User: What chemical problem does a binder face on the mycobacterial cell wall synthesis protein Wag31?

The target sequence is: MARMTGGLTAEDVRSTEFSKPPLGKRGYDKKSVDDFLALVARRLDGRGHLGAEDVRNIAFPKPPLFQRGYNEDDVDALLDAVVATLER

The starting 90-residue minibinder is: MSEEEKKELVEEEAEELLDILLNDYKLSKEEVKKIIKIVLKEGDARVGENGYLAIDPDNPNAAVFLNGPGEIAILIRDVLEKALKIVEKL

Structure prediction before any mutation:
Amino acid sequence: MARMTGGLTAEDVRSTEFSKPPLGKRGYDKKSVDDFLALVARRLDGRGHLGAEDVRNIAFPKPPLFQRGYNEDDVDALLDAVVATLER
Amino acid sequence: MSEEEKKELVEEEAEELLDILLNDYKLSKEEVKKIIKIVLKEGDARVGENGYLAIDPDNPNAAVFLNGPGEIAILIRDVLEKALKIVEKL
């Protein structure tokens, strides 16, 4: 059966934008997320050795003081979709 | 940060990376050289069971080290190059 819903592509990952964190939350550090997602995109292009378990287990630091990061739920949702894609 | 301070930071991070690879992952000097060379040439390599070291291909100044489950370190690419030079002289 063809994958009609499809998994994520590298372009899907590169083009994803994340919301701000909710009030009272600092979110995930943007640089850490951006650098990791570049590795994810590389893997989705069929390169590198990043695996689903690496994605499942990643933990991002909080951003530096006085900076707001990416919304944690948005990042987590994308990573869940990445894991599903890599496990297919 | 001054140029001298950046140079000291790169050297300190390189020494810390080598300590982790040699002493925590128990790799030989030859295995460490091989891993770093593979990463610099091919972009990434696995380290032991749970480690993963890569250069961010879209950010020439960054590398990513997954040091076991849930541990991520964002390194300056110069750290990998410095670590290779250090271990080649050991």

Advisor: It has to cover a surface that mixes oily and charged groups. The target's F36, L39, L50 and I58 lie among acidic D35 and D54, basic R42 and loops with exposed backbone. All structures and binding effects here are computed predictions, not laboratory measurements. Each trial is compared with the parent, meaning the best design so far.

User: Does P57→W loosen the binder's hold?

Advisor: Yes, the predicted hold is reduced. The binder's loop residue P57 rests against target R42, and with tryptophan there is no reliable binding arrangement. The loop may need proline's stiffness or its compact size.

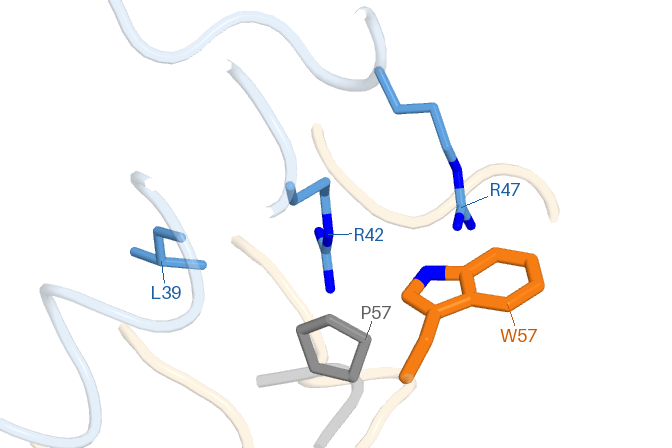
P57→W near target L39, R42 and R47, with the old side chain gray, the new one orange and target residues blue. Throughout, dashed lines are the polar contacts of just the one model drawn; the text follows the consensus of the predictions, so the two can differ.

User: What is the impact of Y52→E on binding strength?

Advisor: Predicted strength falls sharply. Y52, on the binder's second strand, lies against target H49 and L50, and the variant cannot be placed with confidence. Glutamate probably fails to replace the ring's broad surface, and it brings negative charge toward target D54.

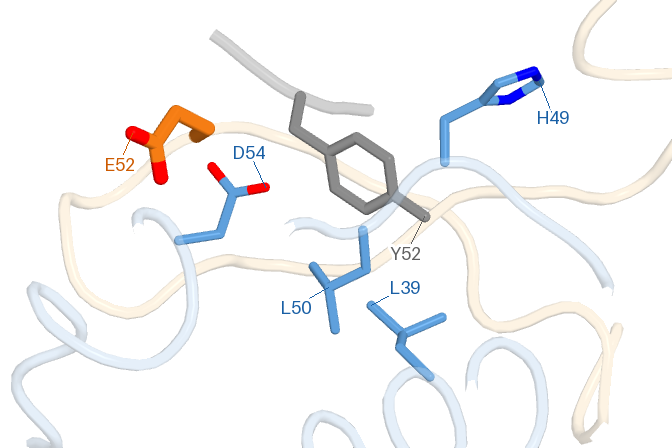
Y52→E laid onto the parent's pose, with target L39, H49, L50 and D54.

User: Is I74→V likely to harm binding?

Advisor: No, it is predicted to be about neutral. I74, on the binder's fourth strand, sits against target D35, while the shorter valine just grazes K31 and D35. The missing carbon seems to matter little, and the parent keeps isoleucine.

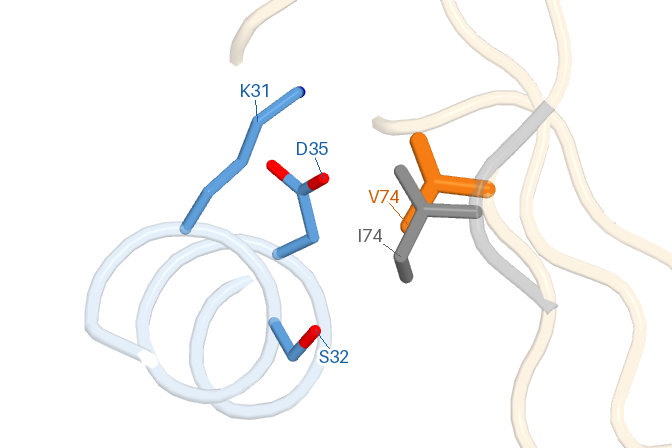
I74→V with target K31, S32 and D35.

User: Characterise the effect of R46→H + G70→L.

Advisor: Very unfavourable: modelled binding suffers badly. Binder R46, on the first strand, forms a hydrogen bond to the backbone of target H49 and a salt bridge with D54. The binder's loop residue G70 bonds backbone to backbone with target N57. No dependable complex emerges for the variant. Histidine may be too short, or leucine may strain the loop, but this trial cannot separate them.

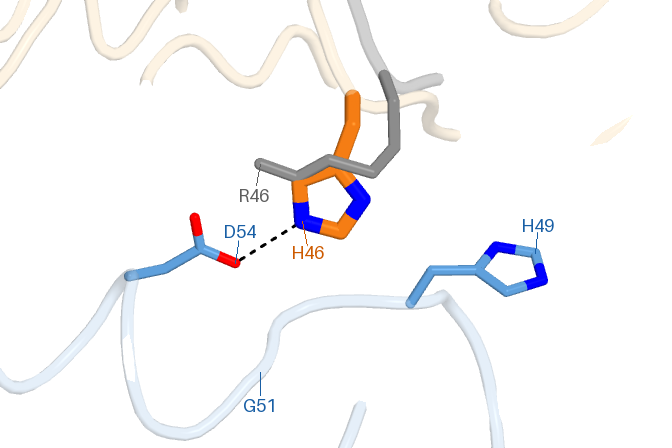
R46→H with target H49, G51 and D54.

User: A colleague thinks N50→K binds more poorly than the parent. Is that so?

Advisor: No, it is predicted to bind far more strongly, and it becomes the parent. The binder's loop residue N50 has no consistent target contact, whereas lysine brushes target D54. Elsewhere, binder D44 gains a salt bridge with target R42. A positive charge near D54 may help settle the interface, though so light a contact hardly explains the size of the gain.

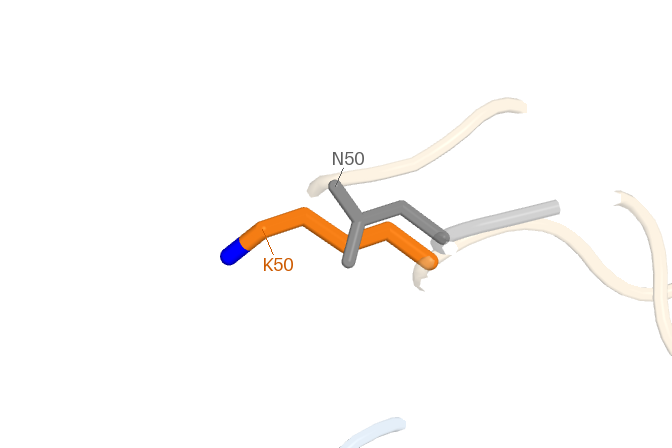
N50→K, with no target residue close enough to be drawn.

User: Say we put in P57→D + G70→S. Gain, loss or no real change?

Advisor: A large predicted loss, with no trustworthy placement. In this parent, binder P57 meets target A38 and R42, and binder G70 makes its backbone hydrogen bond with target A59. Proline restricts a backbone and glycine permits unusual turns, so either replacement could reshape a contact loop.

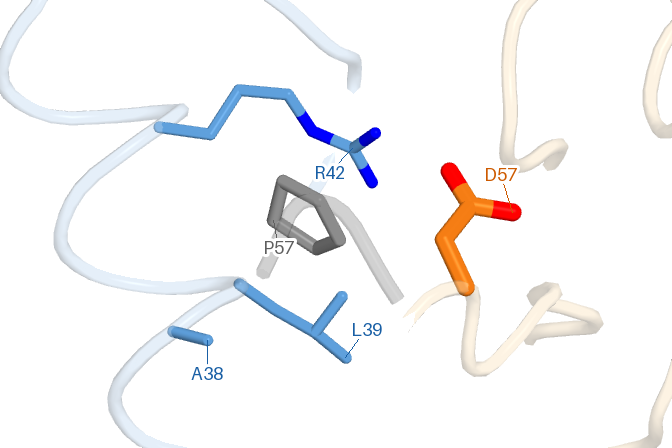
P57→D laid onto the parent's pose, with target A38, L39 and R42.

User: Does R46→M weaken the hold?

Advisor: Yes, the computed hold is much weaker, and the binder's position becomes uncertain. Methionine is long and flexible, but its side chain can supply neither arginine's hydrogen bond to the target's H49 backbone nor its salt bridge with D54. This single mutation suggests that the charged tip matters.

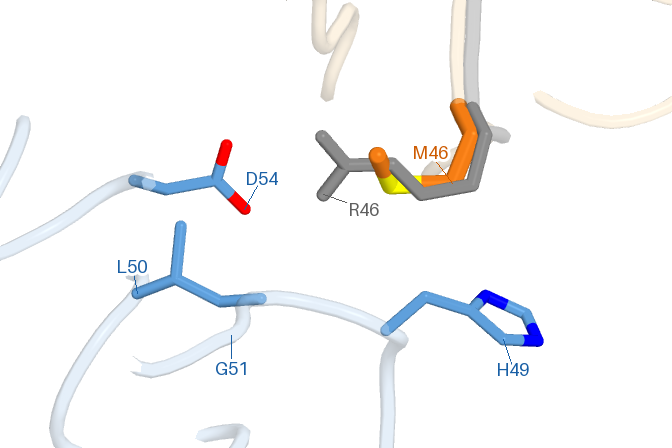
R46→M with target H49, L50, G51 and D54.

User: Identify the impact of A62→T on binding strength.

Advisor: Predicted strength increases, and T62 joins K50 in the parent. Alanine, on the binder's third strand, makes no lasting contact, while threonine just reaches target K31 and D35. A small polar group plausibly suits that charged edge, and threonine's preference for strands may also help.

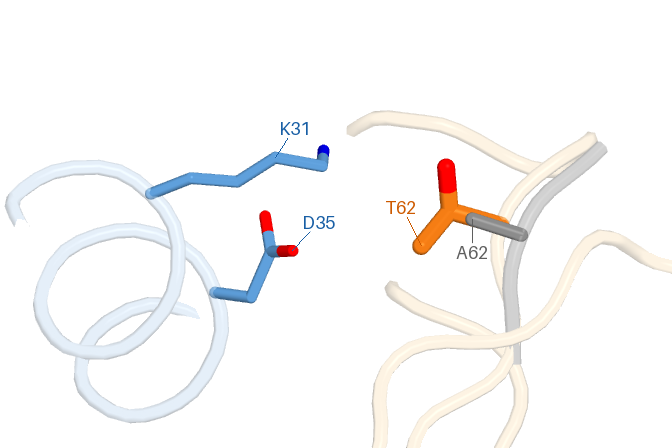
A62→T with target K31 and D35.

User: Is D56→W likely to be harmful?

Advisor: Yes, it is expected to be very harmful. The binder's loop residue D56 sits near the like charge of target D35. Tryptophan removes that repulsion and lies against D35, F36 and L39, but the neighbouring contacts shift. Binder Y52 picks up target D54 and binder P57 picks up L39, while binder Y52 and V64 both lose L39 and binder D58 loses target A38. The large ring seems to displace better packing than it provides.

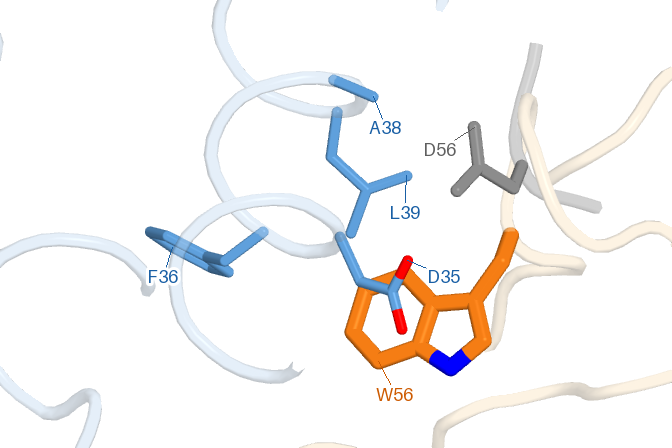
D56→W with target D35, F36, A38 and L39.

User: How would you characterise A54→W + D58→L?

Advisor: Strongly unfavourable in the prediction, with no convincing bound structure. Binder A54, on the second strand, fits against target L39, and the binder's loop residue D58 touches target A38. Tryptophan could overfill alanine's space, though leucine's share of the damage is unknown.

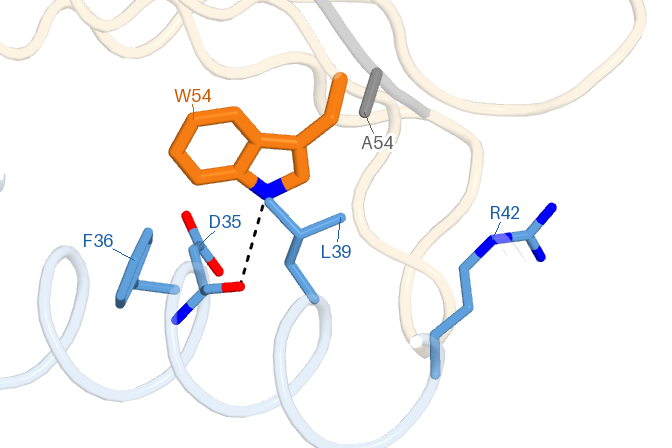
A54→W with target D35, F36, L39 and R42.

User: My colleague expects L66→K to bind more poorly than the parent. Do you agree?

Advisor: Yes, it is predicted to bind far more poorly. L66, on the binder's third strand, contacts target F36 and D54, and the variant finds no settled position. Lysine could in principle pair with D54, but burying a charge beside the F36 ring probably costs more.

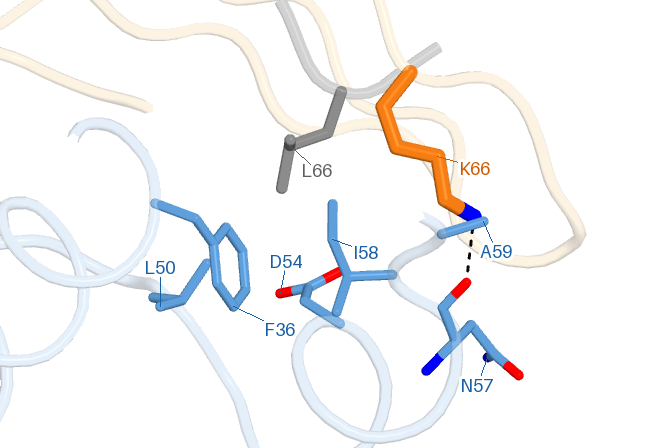
L66→K with target F36, L50, D54 and I58 among the residues drawn.

User: Suppose we introduce G43→E + Y52→R. Gain, loss or little change?

Advisor: A heavy computed loss, leaving the docking unresolved. The binder's loop residue G43 skims target R42, while binder Y52 now covers target L39, H49 and L50 and hydrogen bonds to R42. Losing the ring would fit the Y52→E result, but the glycine mutation may contribute too.

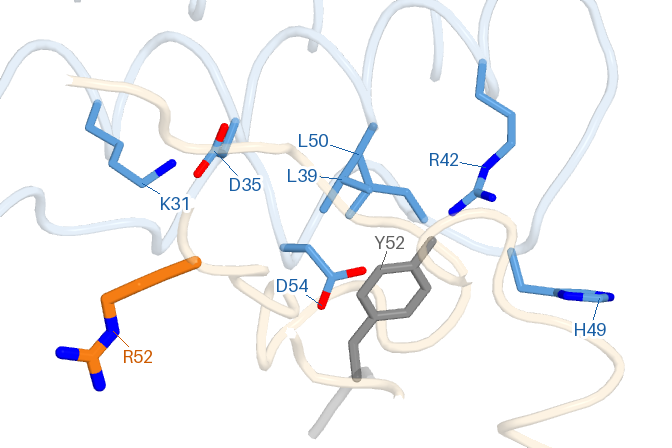
Y52→R laid onto the parent's pose, with target residues including L39, R42, H49 and L50.

User: Does R46→Y reduce the hold on the target?

Advisor: Yes, the modelled hold is greatly reduced. Tyrosine keeps the packing and backbone hydrogen bond with target H49, but trades the D54 salt bridge for packing and a hydrogen bond. Binder D44 also loses its packing against target R42, binder Y52 its hydrogen bond to R42, and binder L66 its contact with D54. Together with R46→M, this suggests that a neutral side chain cannot stand in for the charge.

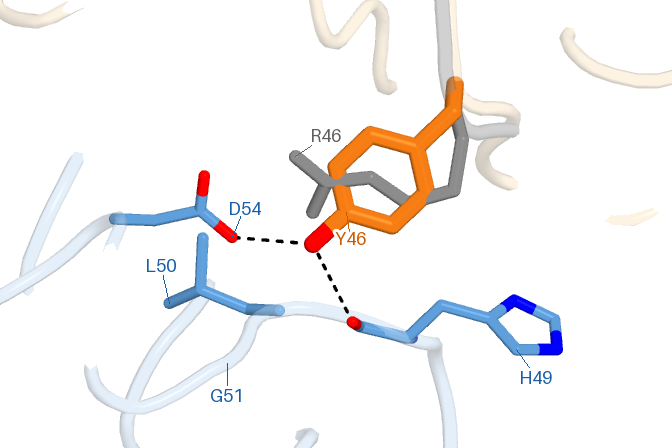
R46→Y with target H49, L50, G51 and D54.

User: What does G43→D + D44→W do to binding strength?

Advisor: Predicted strength drops steeply, and no clear binding mode remains. Binder G43 only brushes target R42, but D44, on the first strand, nestles against target R42, G48 and H49. It forms a salt bridge with R42 and hydrogen bonds to both the backbone and side chain of H49. Tryptophan cannot reproduce that network, a plausible cause, although neither mutation is tested alone.

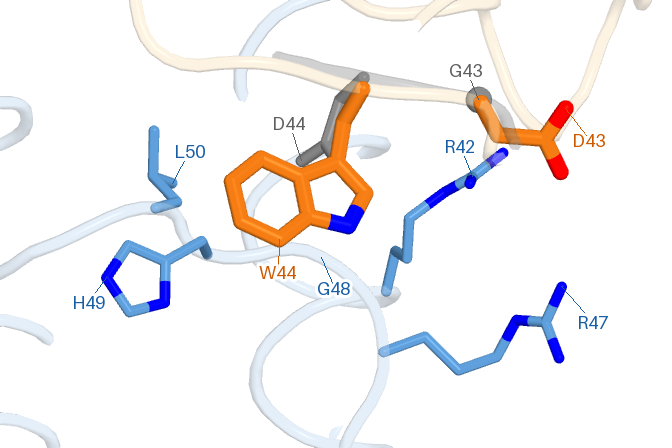
G43→D + D44→W with target R42, R47, G48, H49 and L50.

User: Is K34→E + L66→I likely to hurt binding?

Advisor: No, it is predicted to help, and both mutations enter the parent. Position 34, in the binder's second helix, has no regular target contact with either residue. At binder position 66, isoleucine keeps target F36 and exchanges D54 for I58, a more natural partner for a hydrocarbon. That could explain the gain, but so could an indirect effect of the charge reversal.

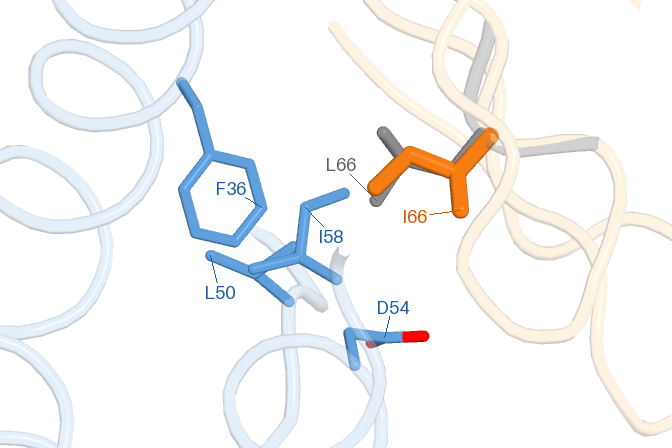
L66→I with target F36, L50, D54 and I58.

User: Characterise the effect of K50→I.

Advisor: Unfavourable: computed binding suffers. Lysine and isoleucine both make only glancing contact with target D54, so the contacts do not explain the difference. Since lysine outperforms both asparagine and isoleucine, attraction to that acid over a distance is a reasonable inference.

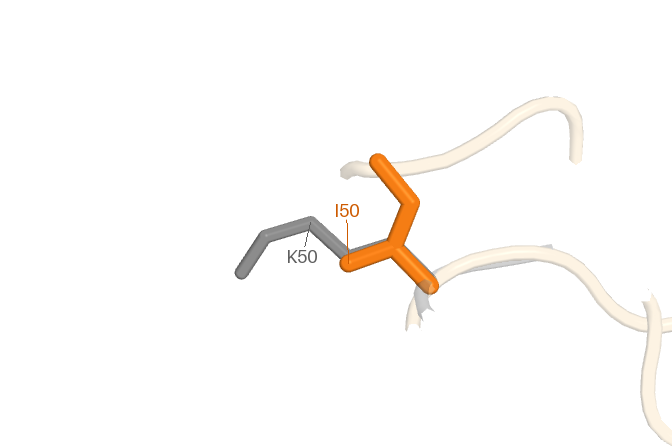
K50→I, with no target residue near enough to be shown.

User: Is P57→E + I72→L a poorer binder than the parent, as my colleague suspects?

Advisor: Yes, much poorer in the prediction. Glutamate gains salt bridges with target R42 and R47 but gives up proline's contact with A38. On the binder's fourth strand, leucine keeps target I58 but leaves F36 for S32 and F60. Binder D44 loses its packing against target R42, binder Y52 its hydrogen bond to R42, and binder A54 its contact with target L39. The new salt bridges apparently do not repay these losses, whichever mutation causes them.

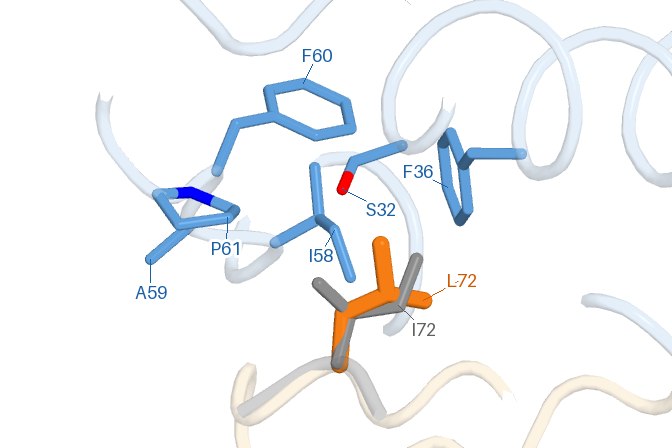
I72→L with target S32, F36, I58 and F60 among the residues drawn.

User: Say we make A54→L. Gain, loss or no real change?

Advisor: A large predicted loss. Binder A54 sits against target L39, and with leucine the complex is no longer well defined. Both side chains are hydrophobic, so size is the likely problem, consistent with the trial containing A54→W.

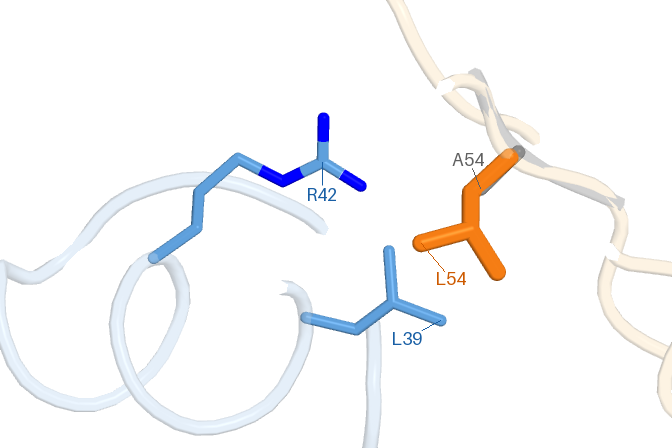
A54→L laid onto the parent's pose, with target L39 and R42.

User: Which design is best overall?

Advisor: The one carrying K34→E + N50→K + A62→T + L66→I. It is predicted to bind far better than the start, with a confidently modelled interface.

Its sequence is: MSEEEKKELVEEEAEELLDILLNDYKLSKEEVKEIIKIVLKEGDARVGEKGYLAIDPDNPNTAVFINGPGEIAILIRDVLEKALKIVEKL

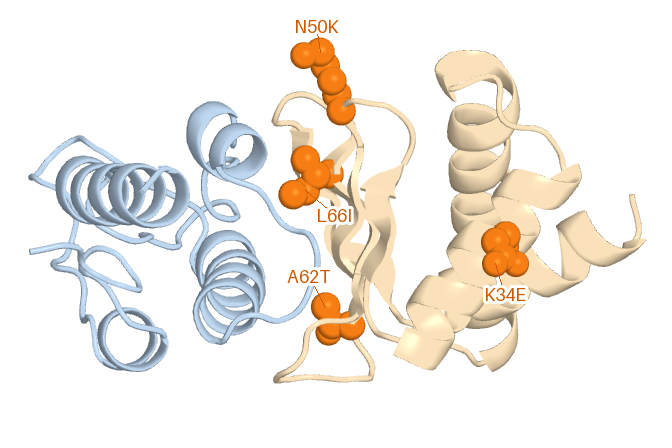
The whole final complex, with the target pale blue, the binder pale orange and side chains that differ from the start as orange spheres.

User: What does this target want from a binder?

Advisor: The predictions favor a polar anchor beside a closely fitted hydrophobic patch. The anchor is the binder's D44 and R46, which pair with target R42 and D54 respectively and both hydrogen bond to the H49 backbone. Next to them, the binder's aromatic Y52 covers target L39, H49 and L50.

Across the patch, they favor a small A54 and V64 on the binder against target L39, and branched I66 and I72 against target F36 and I58. At the binder's rim, they favor lysine at 50 and threonine at 62, with P57 and G70 retained in the contact loops. Position 74 accepts isoleucine or valine.

The changes to avoid in the binder are removing the charge at 46 or 50, putting charge at 52 or 66, and adding bulk at 54, 56 or 57. An extra contact, even a salt bridge, is not expected to help if it unsettles the existing fit around target L39 and R42.